# A nanobody against the helical face of a Pedobacter histidine kinase domain

The binder covered a largely helical surface on the dimerisation/phosphoacceptor domain of a Pedobacter signal transduction histidine kinase. The surface ran from a basic patch of histidine and arginines, across a stretch with exposed glycines, to a group of hydrophobic side chains bordered by a glutamate.

Target sequence: MDRIEDRLLSMISHQVRRYLGNIKGIFIVIDASEPEEAAFAEMKGVLRESIECLEESIRRMEKELKDKIGAKN

Starting nanobody: QVQLQESGGGLVQAGGSLRLSCAASGGITRFQIMAWFRQAPGKAREFAAGINRDGSYTDYEDSVKGRFTISRDNAKNTMYLQMNSLKPEDTAVYYCAAGYTVDLSFISDEDAYLYWGKGTQVTVSS

Backbone model:
């Protein structure tokens, strides 16, 4: 059964948690580095990219839900 | 810029062994996860083995369990794959991959990895 709830759970599990795990891991690396400012400067591009990918994943979930609600009407 | 360089590939007889190495350089190399993926001719690239930073968690594709051992040496920024009891089906290009996720449920997920090596050929003859 391919319900909207199952699709959203799958997107959360595969997309949202993946990028969130990346973001958390990047902060662990920055916190463990000296000097932190240099580590942040080196990693801010990867961090920005992970945040942007997370935002896009959320937009896709919103679109999926919006499309399914529209199809039910 | 982070670079991953694989080495140790080659031609070996069935039943033999190889040890692959993956050296990381060129940036911050404190990866939270590292893995080996492999791609046989005409097939999709598949997870072979993965390891977290302190080695407390490892995962293996079923067909290599008991034959392959993944390890890493953080002081050398190097990951290893010891491959024993090699079979012709192990013939593939082996890729080193590294990422920062702390969510270990993704260790076998190709999309969890940000950096990739160019690969090293392993050929196992009958």
């Amino acid at each position: 059964m391919d319900r909207i709830e199952d699709r959203l759970l799958s997107m959360i599990s595969h997309q949202v948690r993946r990028y969130l795990g990346n973001i958390k891991g990047i902060f662990i690396v920055i916190d463990a580095s000296e000097p932190e400012e240099a580590a942040f400067a080196e990693m801010k591009g990867v961090l920005r990219e992970s945040i942007e990918c997370l935002e896009e994943s959320i937009r896709r979930m919103e679109k999926e839900l919006k499309d399914k609600i529209g199809a039910k009407n | 810029q982070v670079q991953l360089q694989e080495s140790g590939g080659g031609l070996v007889q069935a039943g033999g062994s190889l040890r692959l190495s993956c050296a990381a350089s060129g940036g911050i190399t404190r990866f939270q996860i590292m893995a080996w993926f492999r791609q046989a001719p005409g097939k999709a690239r598949e997870f072979a083995a993965g390891i977290n930073r302190d080695g407390s968690y490892t995962d293996y594709e079923d067909s290599v369990k008991g034959r392959f051992t993944i390890s890493r040496d953080n002081a050398k920024n190097t990951m290893y794959l010891q491959m024993n009891s090699l079979k012709p089906e192990d013939t593939a290009v082996y890729y080193c991959a590294a990422g920062y996720t702390v969510d270990l449920s993704f260790i076998s997920d190709e999309d969890a990895y940000l950096y990739w090596g160019k690969g090293t050929q392993v050929t196992v003859s009958s």

Residues are numbered sequentially along each chain, not by an antibody numbering scheme. All structures and outcomes here were computed, so experiments might tell a different story. Each mutant was made from, and compared with, the best design so far, called the incumbent.

## CDR3 along the target helices

The first mutant paired Thr101→Asn with Asp111→Lys and was predicted to bind more tightly, becoming the incumbent. The binder's Thr101 had only rested against target Gly21, whereas asparagine also reached Asn22 and hydrogen-bonded to the backbone of Arg18. Lys111 lay against Arg18 as the aspartate had, but brought like charges together. The asparagine looked the likelier source of the gain, although neither substitution was tested alone.

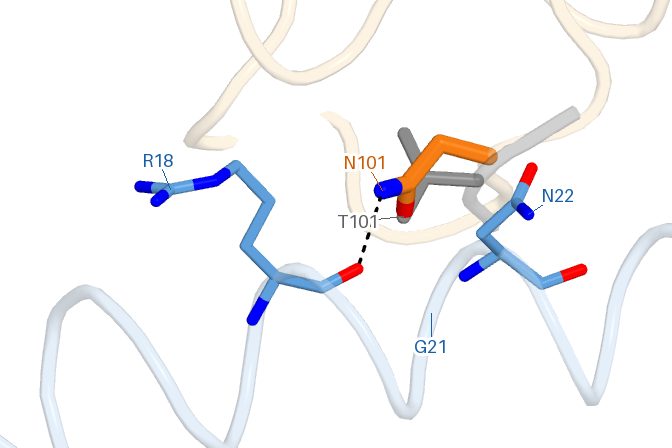
Thr101→Asn beside target Arg18, Gly21 and Asn22, with the old side chain gray, the new one orange and target residues blue. These views use one predicted model apiece and draw its polar contacts as dashes; the text counts only contacts that most of the models share.

Leu114→Ile left predicted binding about the same, and the incumbent stayed. Both side chains leaned on target Val46, which apparently accepted either branching pattern.

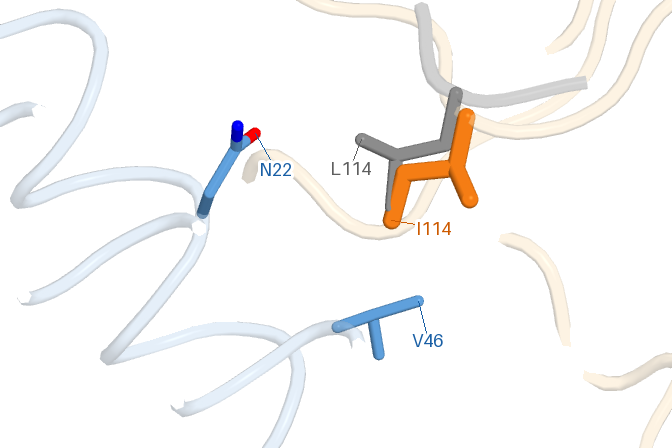
Leu114→Ile near target Asn22 and Val46.

Reversing a charge with Lys111→Glu was predicted to be harmless but no help, so lysine remained. Glutamate replaced the like-charge approach to target Arg18 with a salt bridge. That this bought nothing suggested that charge mattered little here, perhaps because water screens such pairs at a protein's surface.

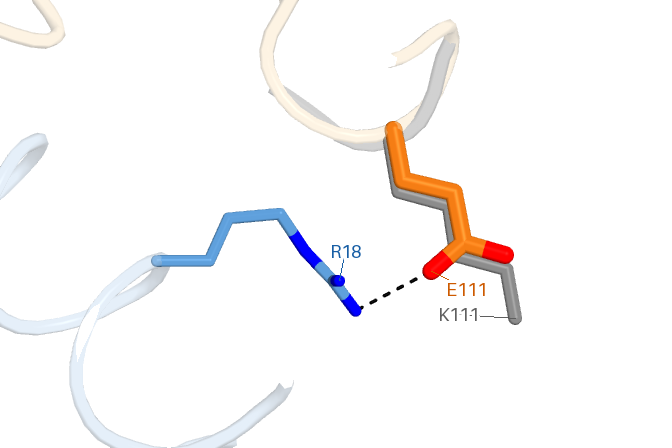
Lys111→Glu beside target Arg18.

## Around the target's Glu42 and Val46

Gly27→Asn, in CDR1, was predicted to weaken binding and was dropped. The glycine had only grazed target Glu42, and asparagine found no lasting partner. Next door, the binder's Ile28 lost its contacts with Ala39 and Glu42, including a backbone hydrogen bond, while its Arg30 formed a salt bridge to Glu42. Glycine may have allowed a loop shape that asparagine disturbed.

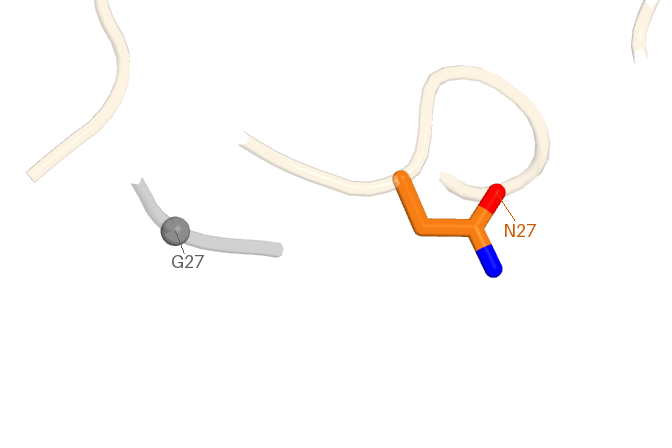
Gly27→Asn, with the old binder laid onto the new pose and no target residue close enough to be drawn.

Tyr115→Asn, in CDR3, gave a poorer predicted binder. A light touch on target Val46 disappeared, and CDR1 changed as in the previous mutant: the binder's Ile28 let go of Ala39 and Glu42, and Arg30 paired with Glu42. A new hydrogen bond between Lys111 and the backbone at target Asn22 did not compensate. The tyrosine may have supported the loops more than its slight direct contact implied.

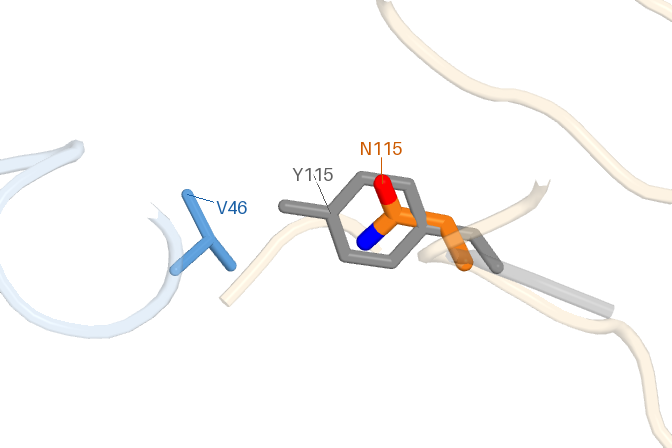
Tyr115→Asn near target Val46.

## The basic patch and the hydrophobic patch

Phe106→Asp was predicted to be harmful. The ring had lain against target His14, Arg17 and Arg18, whereas aspartate merely brushed Ser13, His14 and Arg18 and formed no salt bridge. An acid might seem suited to this patch, but histidine and arginine also offer flat faces to an aromatic ring, and that packing was probably worth more.

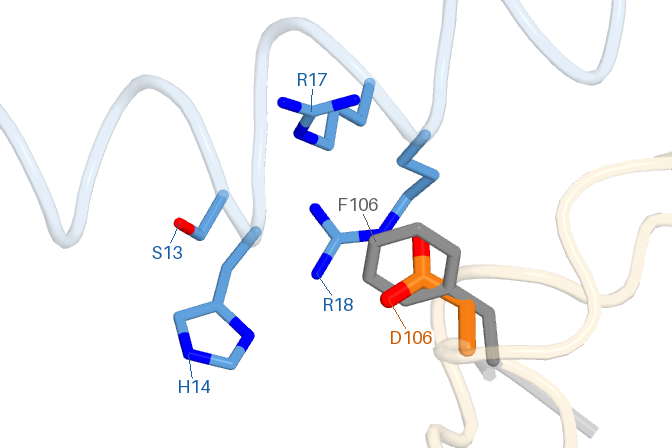
Phe106→Asp among target Ser13, His14, Arg17 and Arg18.

Together, Tyr100→Arg and Ser105→Ile were predicted to weaken binding severely. The binder's Tyr100 had sat against target Gly25, Ile26, Val29 and Met43, while Ser105 had only skimmed Arg17. The mutant could not be placed reliably on the target, so its contacts were unknown. Putting a charge into a hydrophobic patch was a plausible cause, but the isoleucine could have contributed.

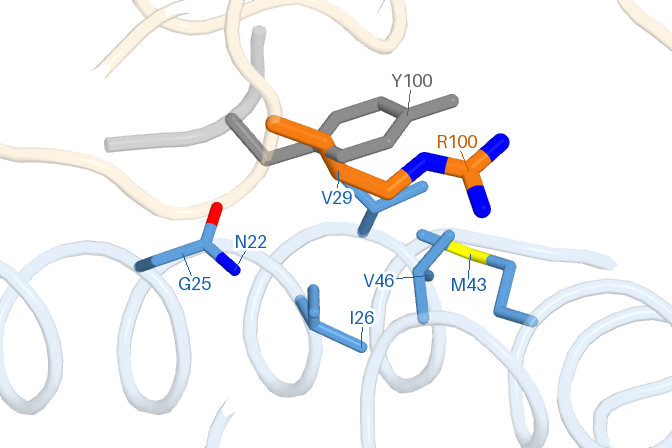
Tyr100→Arg, with the mutant laid onto the earlier pose, near target Asn22, Gly25, Ile26, Val29, Met43 and Val46.

The binder's Ile28→Glu made no real difference to predicted binding and was not kept. Isoleucine had touched target Ala39, Glu42 and Met43; glutamate lay against Val29 and Met43, and Arg30 gained a hydrogen bond to Ser33. The backbone hydrogen bond to Glu42 survived, suggesting that the loop's placement mattered more than this side chain.

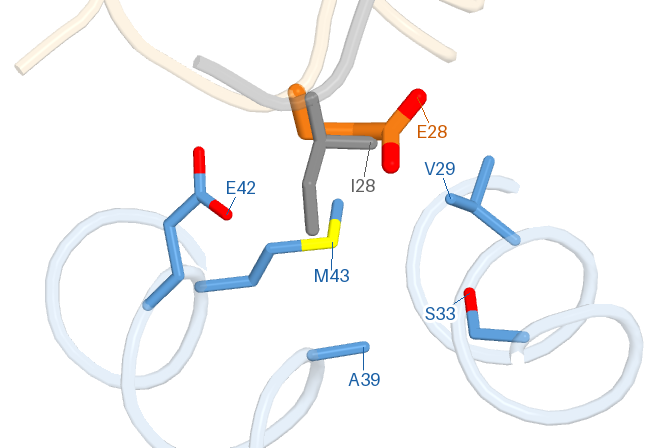
Binder Ile28→Glu near target Val29, Ser33, Ala39, Glu42 and Met43.

Asp109→Glu was predicted to be neutral, leaving aspartate in place. Either acid formed a salt bridge with target Arg18. The longer one added a hydrogen bond to His14, without evident benefit.

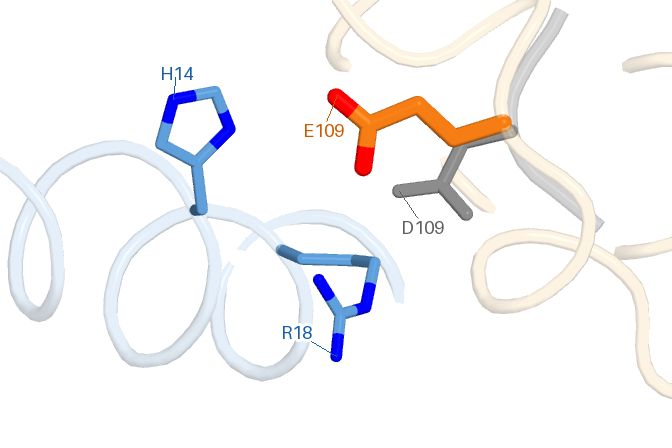
Asp109→Glu beside target His14 and Arg18.

## The edges of the interface

With Gly26→Glu, the nanobody was predicted to bind more weakly. Where glycine had made faint contact with target Glu42, there was now a like charge nearby. Again the binder's Ile28 lost its hold on Ala39 and Glu42 as Arg30 took up the salt bridge. Repulsion, lost backbone freedom or both could have displaced the loop.

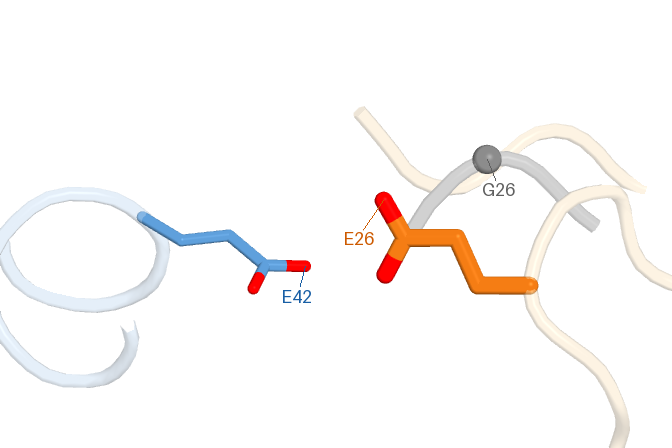
Gly26→Glu near target Glu42, with the old binder laid onto the new pose.

Leu114→His was a predicted binder of about equal strength and did not replace the incumbent. Histidine kept the contact with target Val46 and also reached Asn22. Taken with the isoleucine result, this marked the position as tolerant of different mid-sized side chains.

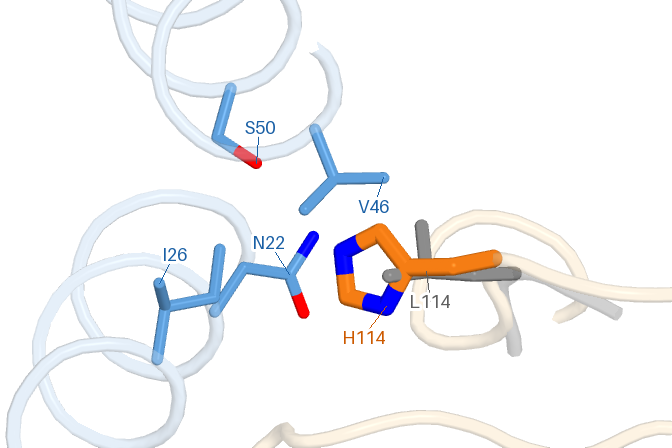
Leu114→His near target Asn22, Ile26, Val46 and Ser50.

Ser105→Asp neither strengthened nor weakened predicted binding appreciably, so serine stayed. A marginal contact with target Arg17 became a salt bridge. As at position 111, the new charge pair may have repaid little more than the cost of shedding water.

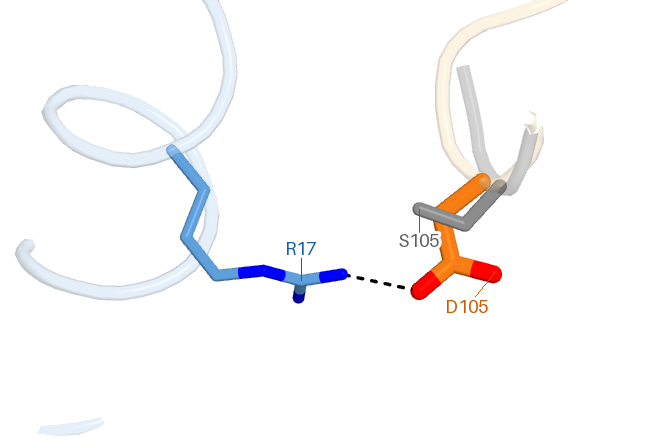
Ser105→Asp beside target Arg17.

## Around the target's Gly25 and Val29

Tyr100→Phe was predicted to strengthen binding, and this mutant became the incumbent. The ring kept target Gly25, Val29 and Met43, though it lost Ile26. In CDR1, the binder's Ile28 now reached Val29, and Arg30 hydrogen-bonded to Ser33 and the Val29 backbone. The tyrosine hydroxyl had shown no hydrogen bond to the target, so removing it probably suited these nonpolar surroundings.

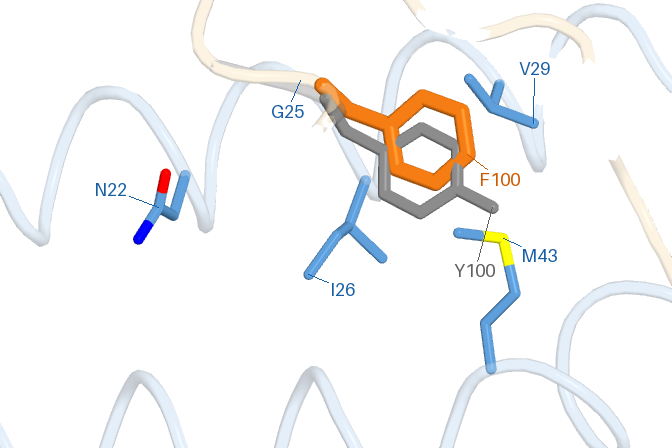
Tyr100→Phe among target Asn22, Gly25, Ile26, Val29 and Met43.

Gln32→Phe, in CDR1, yielded a better predicted binder and was carried forward. Glutamine had made no consistent contact, whereas the ring covered the target's Gly25, Ile28 and Val29. Glycine leaves a flat opening on a helix, which an aromatic ring can fill while meeting the hydrophobic neighbours. This apparently outweighed the loss of the hydrogen bond from the binder's Arg30 to the Val29 backbone.

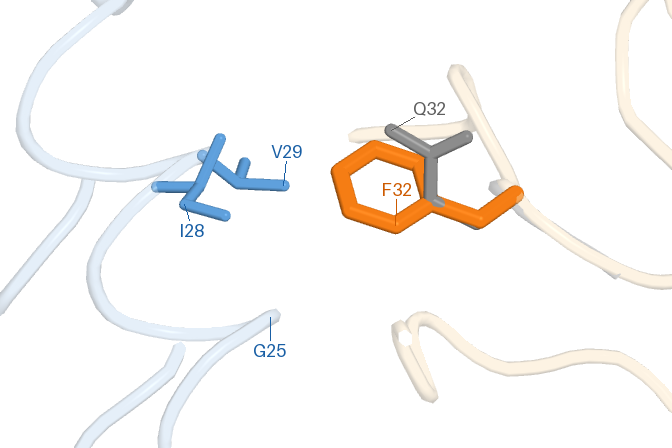
Gln32→Phe against the target's Gly25, Ile28 and Val29.

## CDR1 and CDR3 together

The combination of Gly27→Ala and Phe106→Tyr was predicted to be harmful. Alanine, like glycine, scarcely met target Glu42, but the backbone hydrogen bond from the binder's Ile28 to Glu42 was lost, and the binder's Gln1 and Val2 bonded there instead. Tyr106 kept target Arg17 and Arg18 but lost His14. Either change could have been responsible.

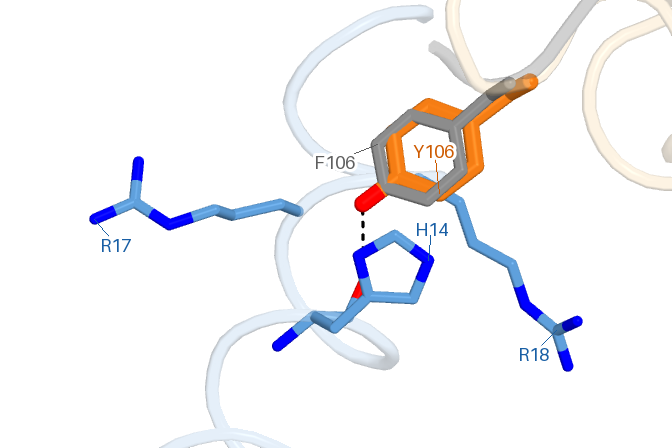
Phe106→Tyr near target His14, Arg17 and Arg18.

Phe32→Leu with Asp109→Leu was predicted to bind more weakly than the incumbent. Leu32 retained target Gly25 and Val29 but fell short of the target's Ile28. Leu109 still touched Arg18, but could form neither the salt bridge nor the hydrogen bond to His14 that aspartate made in this incumbent. The cost could not be divided between the two substitutions.

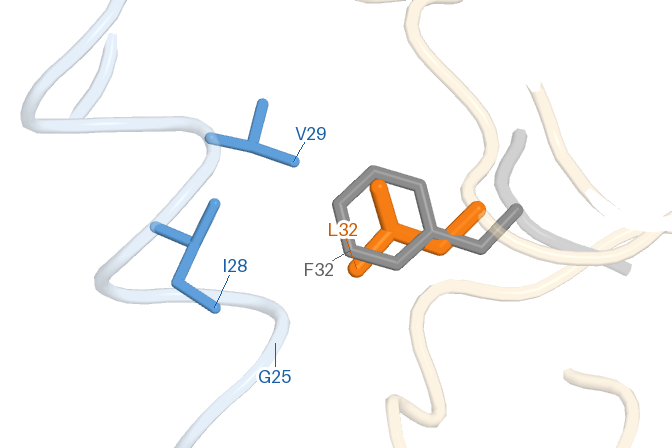
Phe32→Leu near the target's Gly25, Ile28 and Val29.

## What the target favors

The best design carried Gln32→Phe, Tyr100→Phe, Thr101→Asn and Asp111→Lys. It had a confidently modelled interface and was a far better predicted binder than the starting nanobody.

Final nanobody: QVQLQESGGGLVQAGGSLRLSCAASGGITRFFIMAWFRQAPGKAREFAAGINRDGSYTDYEDSVKGRFTISRDNAKNTMYLQMNSLKPEDTAVYYCAAGFNVDLSFISDEKAYLYWGKGTQVTVSS

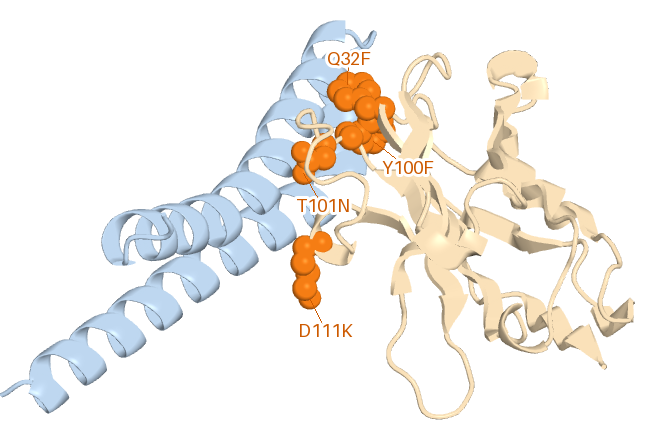
The final complex, with the target pale blue, the binder pale orange and the side chains that differ from the start shown as orange spheres.

The predictions favored phenylalanines at binder positions 32 and 100, covering the target's Gly25, Ile28, Val29 and Met43, and another at 106 against His14, Arg17 and Arg18. Between these patches, the binder's Asn101 hydrogen-bonded to target Asn22 and the Arg18 backbone, and Val102 bonded backbone to backbone with Gly21. An acid at binder position 109 suited Arg18, though its contribution was never isolated.

They also favored keeping the binder's Gly26, Gly27 and Tyr115, since mutants at these positions lost the backbone hydrogen bond from binder position 28 to target Glu42. Positions 28, 111 and 114 tolerated the side chains tried, and extra salt bridges from 105 or 111 brought no predicted gain. The changes to avoid were those that traded an aromatic ring for a charged or small polar side chain, or unsettled CDR1 beside Glu42.